The target, a STAS/SEC14 domain-containing protein from a Gemmatimonadota bacterium: MPFVTIYRPDGVFLGTGSGVITAEQWIEEAKKLYADPRFVEPTRVLWDLRDATFEWPGTSLDAEVEFVRPERTQGRGRVATVVSTDLAFGVGRMFALKASQLEFEARVFREWAPAVEWIEEEF

The starting binder, a nanobody numbered sequentially along its chain: QVQLQESGGGLVQAGGSLRLSCAASGGTFSRYDMGWFRQAPGKEREFVAASVAFSDTTYYADSVRGRFTISRDNAKNTVYLEMNSLKPEDTAVYYCAAVKYLTRSVYNPRDWAFWGQGTQVTVSS

Modelled complex:
């Protein structure tokens, strides 16, 4: 499994992805996180994907659209994703645009420190 | 932001023992991953040991495993490095480091956010 996720007692869900992954694989892992009973608003999710390479064109962006359907509203929340490749940055930006409709902020970052700073801001 | 201050360095005979302390202030100590690094003259800063926040998990460089022990005292906001069976090659400036949300391997100094000033350890013949 190219992903590792943990729930931290301080209220941050921390995920790490590595190796060659698809956007669909990442979305499936995120769904498991959102189903965790400890995932309650306001939510803070921090993804470290700096050591991951997104495989394209084997990735369907249509799956990402279906993931953010309105009935999956989580309440107030933040998802920070940190990446090192332009392809991963583009995937993250598309996810952020779709998430904005759900009182759910998603941002993609190229560096760790700004992501942590943002995830820790008060709601 | 957390501030770190090392102490306990000094001169010690080979085979001896020394305890380093790193006092943390200006933050919630229990939320930080804590680590020790060292830098010998002319060498890069290298990983020694780490203690993961909210966990009993500890990590050690192979060169110190079995000789050094990292531990925490939450009541004192302090992390310790117990160094036993010291060798001349352990001579270095020892740095305390801290970060939140450690996700990568412990070995790279670039993944650690806050650093102390360092304390000198010298192990003589």

The site spans target strands carrying Arg8, Val12, Leu14, Leu46 and Asp48, helical residues including Trp112, Val116 and Glu120, and loops bearing Asp10, Arg50 and Asp51. The binder reaches it mainly through CDR3, helped by CDR1 and CDR2. Nothing here is measured in a laboratory: every structure and outcome is computed. Each mutant is built on, and compared with, the best design so far, called the template.

## Positions 55, 103 and 113

Is p.Ser55Asp + p.Thr103Ser + p.Ala113Ile predicted to bind more tightly than the start? Binder Ser55 (CDR2) and Ala113 (CDR3) have no steady contacts. Thr103 (CDR3) lies against target Leu14 and Trp112 and hydrogen-bonds to Asp48.

Yes, and it becomes the template. Ser103 keeps those contacts and adds a backbone hydrogen bond to target Thr16, while binder Lys100 gains one to target Trp112. The smaller side chain may let the loop settle closer, though no swap is isolated and the other two still make no steady contact.

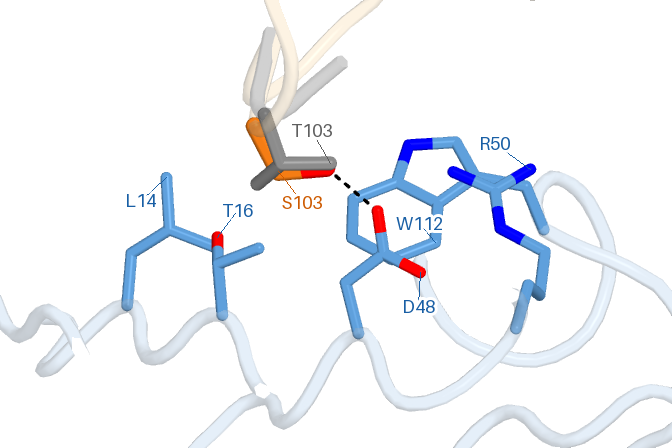
The p.Thr103Ser swap near target Leu14, Thr16, Asp48 and Trp112, with the old side chain gray, the new one orange and target residues blue. Only one of the repeated predictions is pictured each time, with dashes for its possible hydrogen bonds; the description keeps to bonds found in a majority of the models.

## Positions 101, 102 and 104

Does p.Tyr101Asn + p.Leu102Gln + p.Arg104Val make the modelled binder less sticky? In CDR3, Tyr101 nestles among target Val12, Leu14, Leu46 and Val116 and hydrogen-bonds to Glu120. Leu102 grazes target Leu14, and Arg104 forms salt bridges with target Asp48 and Asp51.

Yes, it is predicted to be far less sticky, with no reliable pose. Small, polar asparagine probably cannot cover the greasy patch that the ring occupies.

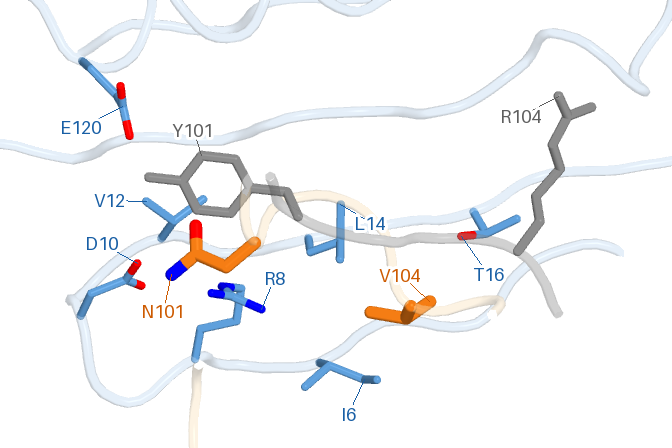
The p.Tyr101Asn + p.Arg104Val swaps overlaid on the template's pose, near target Val12, Leu14, Thr16 and Glu120.

## Positions 101, 103 and 104

Is p.Tyr101Trp + p.Ser103Asn + p.Arg104Gln expected to bind worse? Tyr101 fills that patch, while Ser103 and Arg104 both engage target Asp48.

Yes, the prediction is far worse, and the binder cannot be placed with confidence. Changing both partners of target Asp48 may be costly, but tryptophan's own effect cannot be separated out.

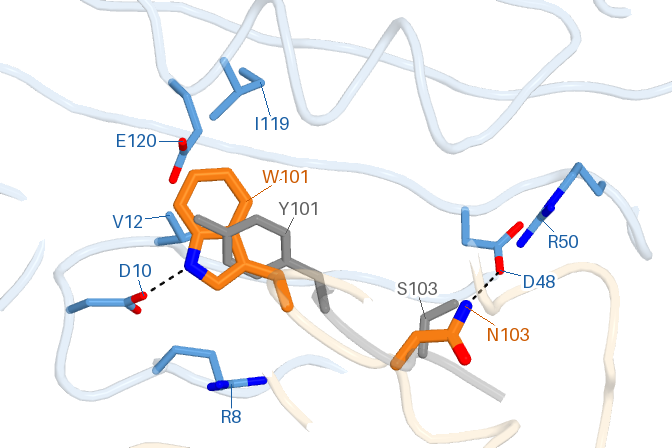
The p.Tyr101Trp + p.Ser103Asn swaps beside target Arg8, Val12, Asp48 and Glu120.

## Positions 100, 101 and 102

What happens to computed affinity with p.Lys100Arg + p.Tyr101Phe + p.Leu102Phe? Lys100, in CDR3, pairs with target Glu120, which also bonds to Tyr101. Leu102 only brushes target Leu14.

Predicted affinity falls steeply, leaving no trustworthy pose. Phenylalanine at 101 lacks a hydrogen-bonding group, and another ring at 102 may crowd the loop.

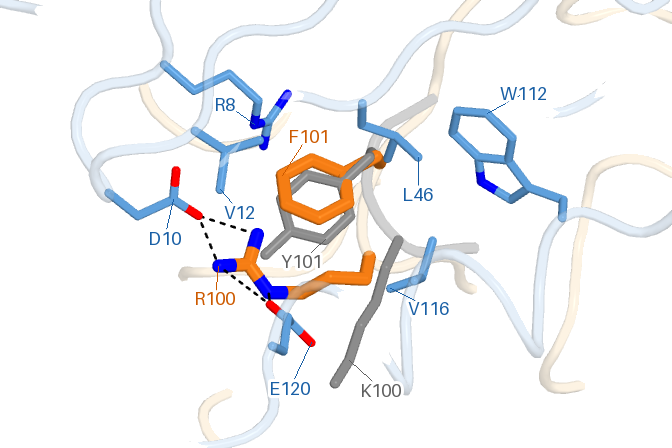
The p.Tyr101Phe + p.Lys100Arg swaps near target Val12, Leu46, Val116 and Glu120.

## Positions 99, 100 and 101

Is p.Val99Ile + p.Lys100Arg + p.Tyr101Trp predicted to bind less or more avidly? Val99, in CDR3, skims target Trp112, while Lys100 and Tyr101 share target Val116 and Glu120.

More avidly, by prediction, and this is the new template. Ile99 rests on target Val116, and Arg100 bridges target Asp10 and Glu120. Trp101 reaches target Ile119 and hydrogen-bonds to Asp10 and, through the backbone, Trp112. Binder Asp33 and Arg110 gain salt bridges to target Arg8 and Glu111 respectively, although Ser103 lets go of target Leu14 and Asp48.

A broader ring beside a more widely bonding cation plausibly suits this acid-rimmed patch. Both appear in poorer mutants, so their company evidently matters.

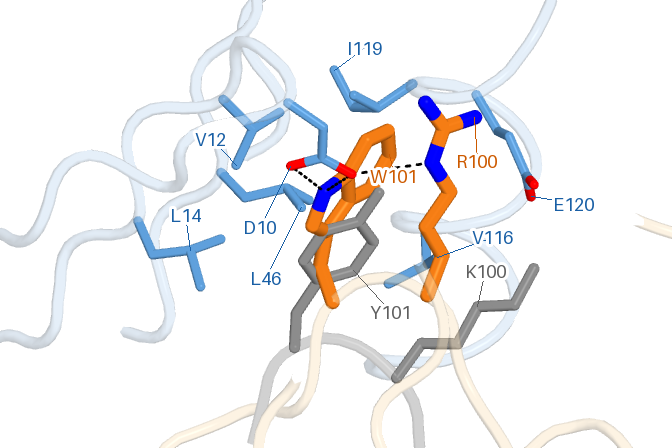
The p.Tyr101Trp + p.Lys100Arg swaps among target Asp10, Val12, Ile119 and Glu120.

## Positions 53 and 54

Does the model expect p.Ala53Tyr + p.Phe54Tyr to bind more tightly? In CDR2, Ala53 grazes target Arg8, and Phe54 leans on target Pro9 and Asp10.

No, predicted binding is much weaker, and no convincing pose emerges. The added bulk or hydroxyls may fit poorly against this target loop.

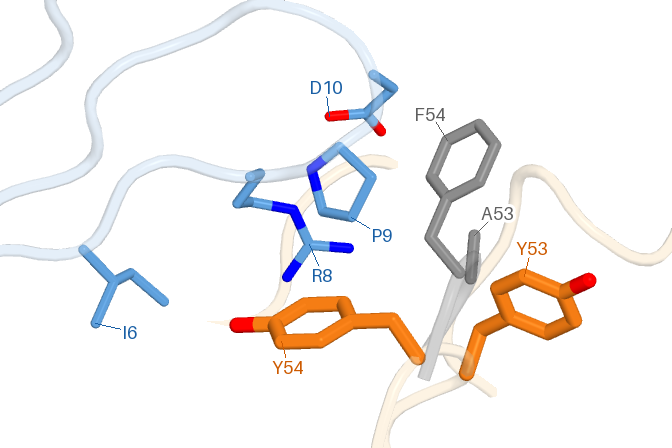
The p.Phe54Tyr + p.Ala53Tyr swaps beside target Arg8, Pro9 and Asp10.

## Positions 104 and 113

Is the modelled binder less sticky with p.Arg104Pro + p.Ile113Leu? Arg104 now just lies against target Thr16, and binder Ile113 against target Ala113, Val116 and Glu117.

No, it is predicted to be about equally sticky, and the template stays. Pro104 touches target Thr16 and Trp112, Leu113 loses target Val116, and Ser103 regains its bond to target Asp48. The charge at 104 seems dispensable in this template.

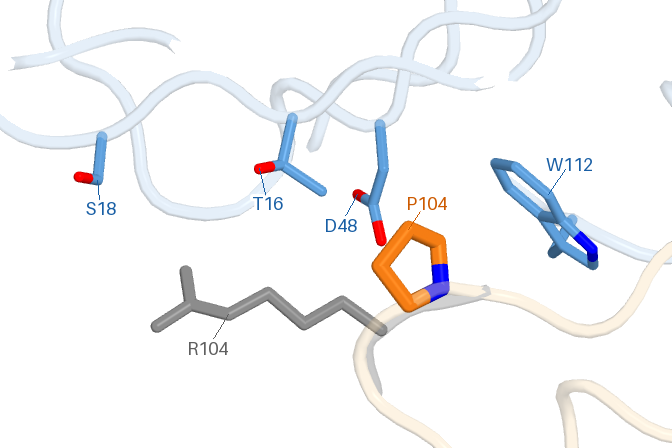
The p.Arg104Pro swap near target Thr16, Asp48 and Trp112.

## Positions 31, 103 and 113

Should we expect worse binding from p.Arg31Ala + p.Ser103Trp + p.Ile113Trp? Arg31, in CDR1, now only brushes target Asp10. Ser103 sits against target Trp112, and Ile113 against the adjoining helix surface.

Yes, far worse in the model, with no dependable pose. Two bulky tryptophans may simply not fit where smaller residues already meet the target.

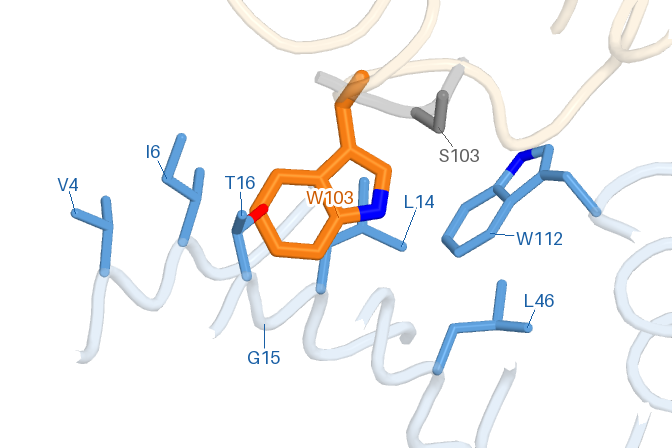
The p.Ser103Trp swap overlaid on the template's pose, near target Leu14, Thr16, Leu46 and Trp112.

## Positions 100 and 101

How does predicted affinity respond to p.Arg100His + p.Trp101Phe? Arg100 bridges target Asp10 and Glu120, and Trp101 fills the patch while bonding to Asp10.

Computed affinity drops sharply. His100 hydrogen-bonds to target Glu120 but forms no salt bridge. Phe101 covers much the same patch without bonding to target Asp10. The lost polar links are the likely cost, even though binder Arg31 picks up Asp10.

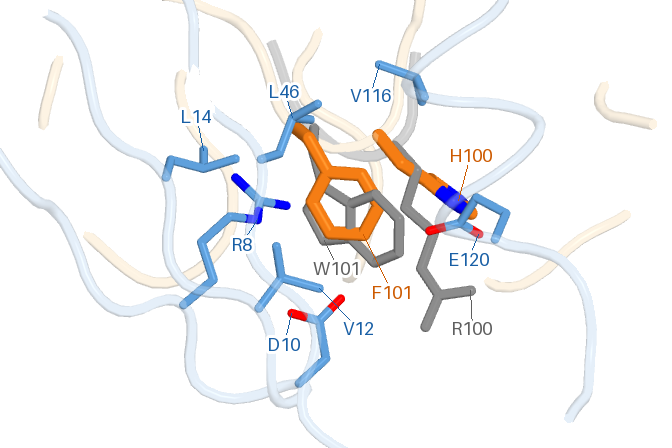
The p.Trp101Phe + p.Arg100His swaps among target Asp10, Val12, Leu46 and Glu120.

## Positions 31 and 105

Is p.Arg31Tyr + p.Ser105Gln expected to be less or more avid? Arg31 makes only glancing contact with target Asp10, as does Ser105, in CDR3, with target Arg50.

More avid, the model predicts, so it takes over as template. Tyr31 lies against target Asp10 and forms a backbone hydrogen bond to Arg8, while Gln105 merely skims target Asp48, Arg50 and Asp51. Binder Phe54 and Arg100 also engage target Arg8. Firmer seating around Arg8 may explain the gain, though neither swap is tested alone.

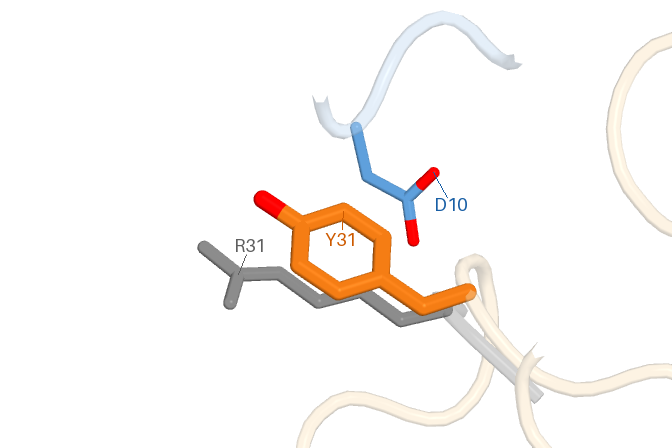
The p.Arg31Tyr swap beside target Asp10.

## Positions 32, 104 and 111

Does p.Tyr32Asn + p.Arg104Phe + p.Asp111Ala tighten the modelled binding? Tyr32, in CDR1, grazes target Glu120, and Arg104 touches target Thr16. Binder Asp111, in CDR3, pairs with target Arg50 and rests on Trp112.

No, predicted binding is far weaker, and the pose becomes uncertain. Since 104 tolerates proline, the lost salt bridge at 111 is a natural suspect, though not the only one.

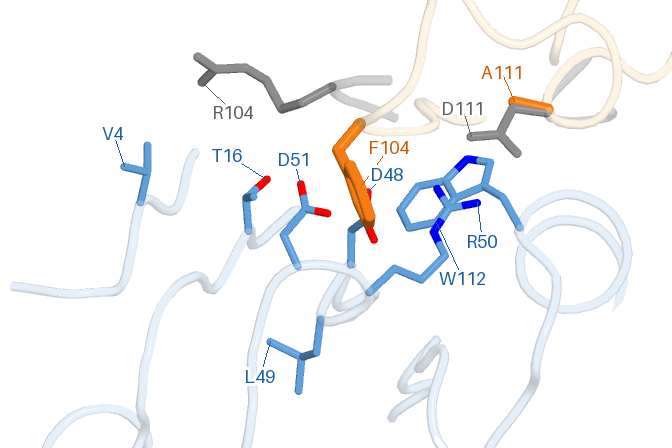
The p.Arg104Phe + p.Asp111Ala swaps overlaid on the template's pose, near target Thr16, Arg50 and Trp112.

## Positions 54, 110 and 111

Does p.Phe54Ile + p.Arg110Phe + p.Asp111Val reduce the computed stickiness? Phe54 covers target Arg8, Pro9 and Asp10. In CDR3, Arg110 pairs with target Glu111, and Asp111 with target Arg50.

Yes, predicted stickiness drops greatly, with no credible placement. Greasy side chains cannot replace those salt bridges, and isoleucine lacks phenylalanine's flat face; any of these could matter.

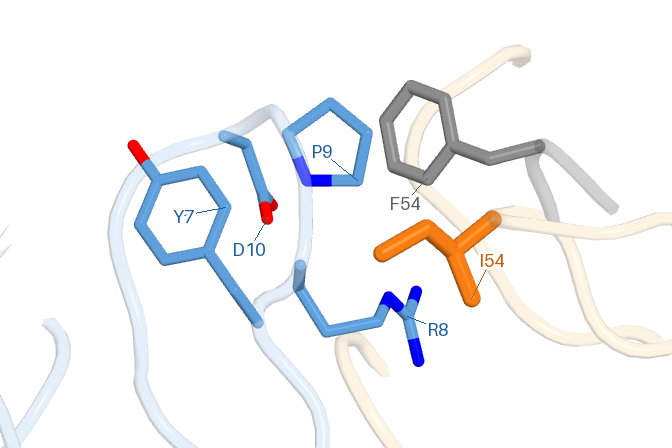
The p.Phe54Ile swap overlaid on the template's pose, beside target Arg8, Pro9 and Asp10.

## Positions 100, 101 and 104

Should p.Arg100Tyr + p.Trp101Tyr + p.Arg104Lys fare worse? Arg100 and Trp101 both hold target Asp10 and Glu120, while Arg104 rests on target Thr16.

Yes, it is predicted to bind much worse. Tyr100 keeps the backbone bond to target Arg8 but has no charge for salt bridges. Tyr101 bonds to target Glu120 yet loses Asp10, Leu14 and Ile119, and Lys104 only grazes target Thr16 and Asp48. Lost charge and a smaller ring probably both contribute.

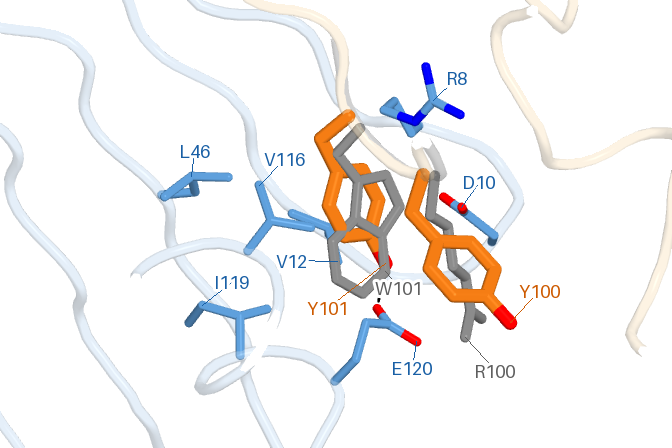
The p.Trp101Tyr + p.Arg100Tyr swaps among target Asp10, Val12, Ile119 and Glu120.

## Positions 31, 101 and 105

Where does modelled affinity go with p.Tyr31Lys + p.Trp101Tyr + p.Gln105Ser? Tyr31 holds target Arg8 and Asp10, Trp101 spans the patch out to target Ile119, and Gln105 skims target Asp48, Arg50 and Asp51.

Predicted affinity falls a long way. Ser105 gains hydrogen bonds to target Asp48 and Asp51, and Tyr101 bonds to target Asp10 and Glu120. But target Ile119 is out of reach, and both Lys31 and Arg100 lose their backbone bonds to target Arg8. The new bonds apparently cannot make up for this.

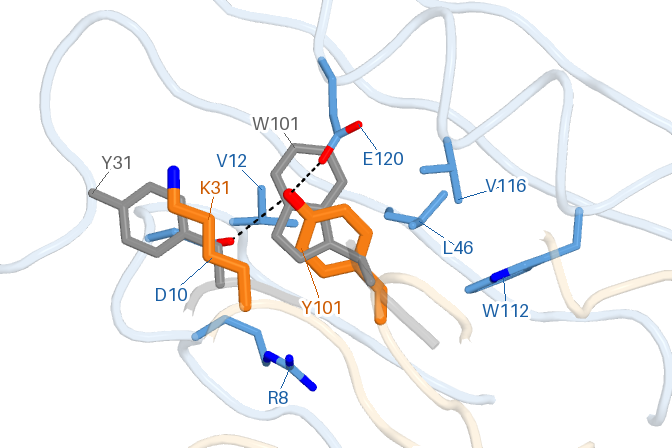
The p.Trp101Tyr + p.Tyr31Lys swaps near target Arg8, Asp10, Val12 and Glu120.

## Positions 54, 103 and 111

Is p.Phe54Glu + p.Ser103Thr + p.Asp111Glu predicted to bind less or more avidly? Phe54 lies over target Arg8, Pro9 and Asp10. Ser103 and Asp111 touch target Trp112, with Asp111 also holding target Arg50.

Far less avidly, by prediction, and without a settled pose. Threonine sits at 103 in the starting interface, so suspicion falls more on the glutamates. One puts negative charge near target Asp10, and the other may overreach target Arg50.

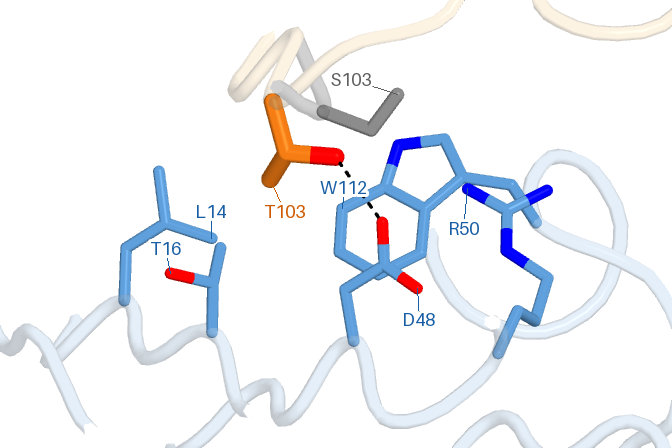
The p.Ser103Thr swap near target Leu14, Thr16, Asp48 and Trp112.

## Positions 53 and 113

Is computed binding tighter with p.Ala53Tyr + p.Ile113Met? Ala53 brushes target Arg8, and binder Ile113 rests on target Ala113, Val116 and Glu117.

No, predicted binding is weaker. Met113 keeps the same partners, and Tyr53 only grazes target Asp10. However, Arg100 loses its backbone bond to target Arg8 and its salt bridge to Glu120, and Trp101 leaves target Val116. The swaps may shift CDR3 indirectly.

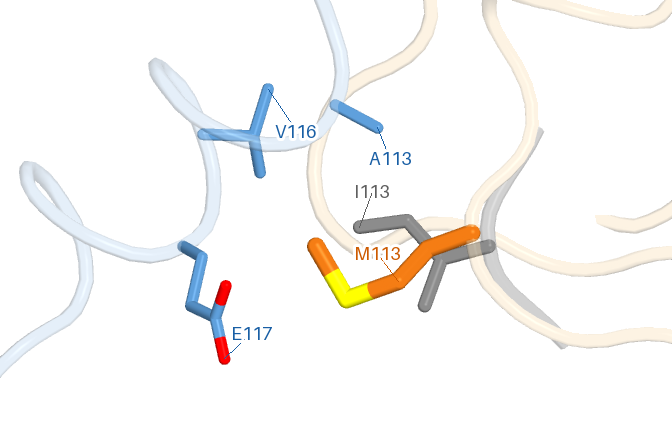
The p.Ile113Met swap against target Ala113, Val116 and Glu117.

## Positions 100, 102 and 111

Is p.Arg100Leu + p.Leu102Trp + p.Asp111Glu expected to make the binder less sticky? Arg100 bridges target Asp10 and Glu120, Leu102 skims target Arg8, Leu14 and Trp112, and Asp111 pairs with target Arg50.

Yes, much less in the prediction, which offers no firm pose. Leucine leaves the target's acids without their arginine partner, and the other swaps may add crowding.

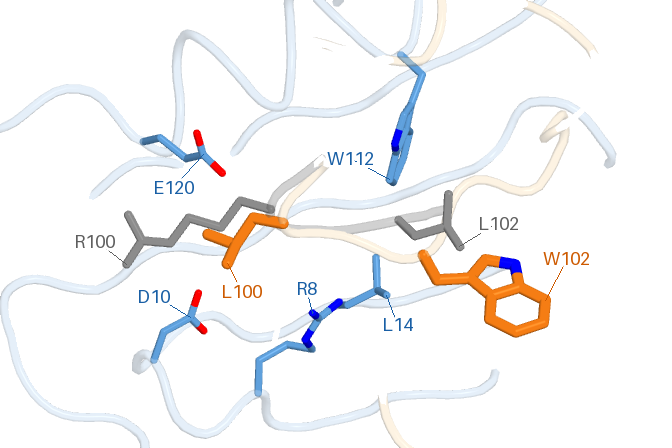
The p.Arg100Leu + p.Leu102Trp swaps near target Asp10, Leu14, Trp112 and Glu120.

## The design and its target

The best design overall carries p.Arg31Tyr + p.Ser55Asp + p.Val99Ile + p.Lys100Arg + p.Tyr101Trp + p.Thr103Ser + p.Ser105Gln + p.Ala113Ile. It is predicted to bind far better than the start, with a confidently modelled interface.

Its sequence: QVQLQESGGGLVQAGGSLRLSCAASGGTFSYYDMGWFRQAPGKEREFVAASVAFDDTTYYADSVRGRFTISRDNAKNTVYLEMNSLKPEDTAVYYCAAIRWLSRQVYNPRDWIFWGQGTQVTVSS

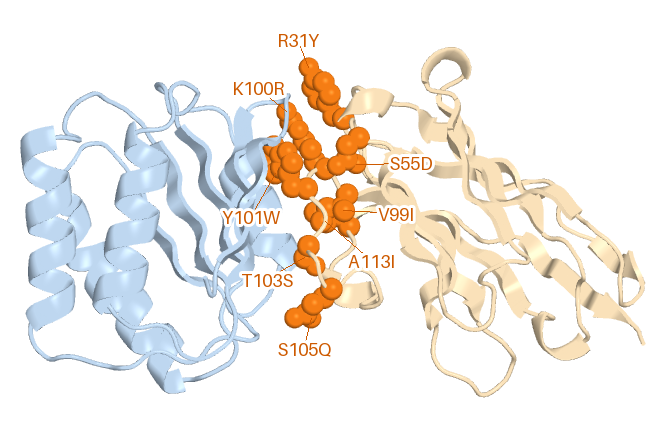
The whole final complex, with the target pale blue, the binder pale orange and side chains that differ from the start as orange spheres.

The predictions favor a large, hydrogen-bonding aromatic at binder 101, best of all tryptophan, over target Val12, Leu14, Leu46, Val116 and Ile119. Beside it they favor arginine at 100, spanning target Asp10 and Glu120. Binder Tyr31 and Phe54 supply rings against the target's stretch from Arg8 to Asp10, while Ile99 and Ile113 provide aliphatic packing on the helix at target Val116. Charges are matched around the rim: binder Asp33 to target Arg8, binder Arg110 to target Glu111, and binder Asp111 to target Arg50. Binder 103 seems best kept small, and 104 tolerates proline.

The predictions disfavor losing the charge at binder 100, shrinking 101, replacing Phe54 or Asp111, and adding bulk at 53, 102 or 103. Because the swaps always come in groups, these preferences are inferences from combinations rather than verdicts on single residues.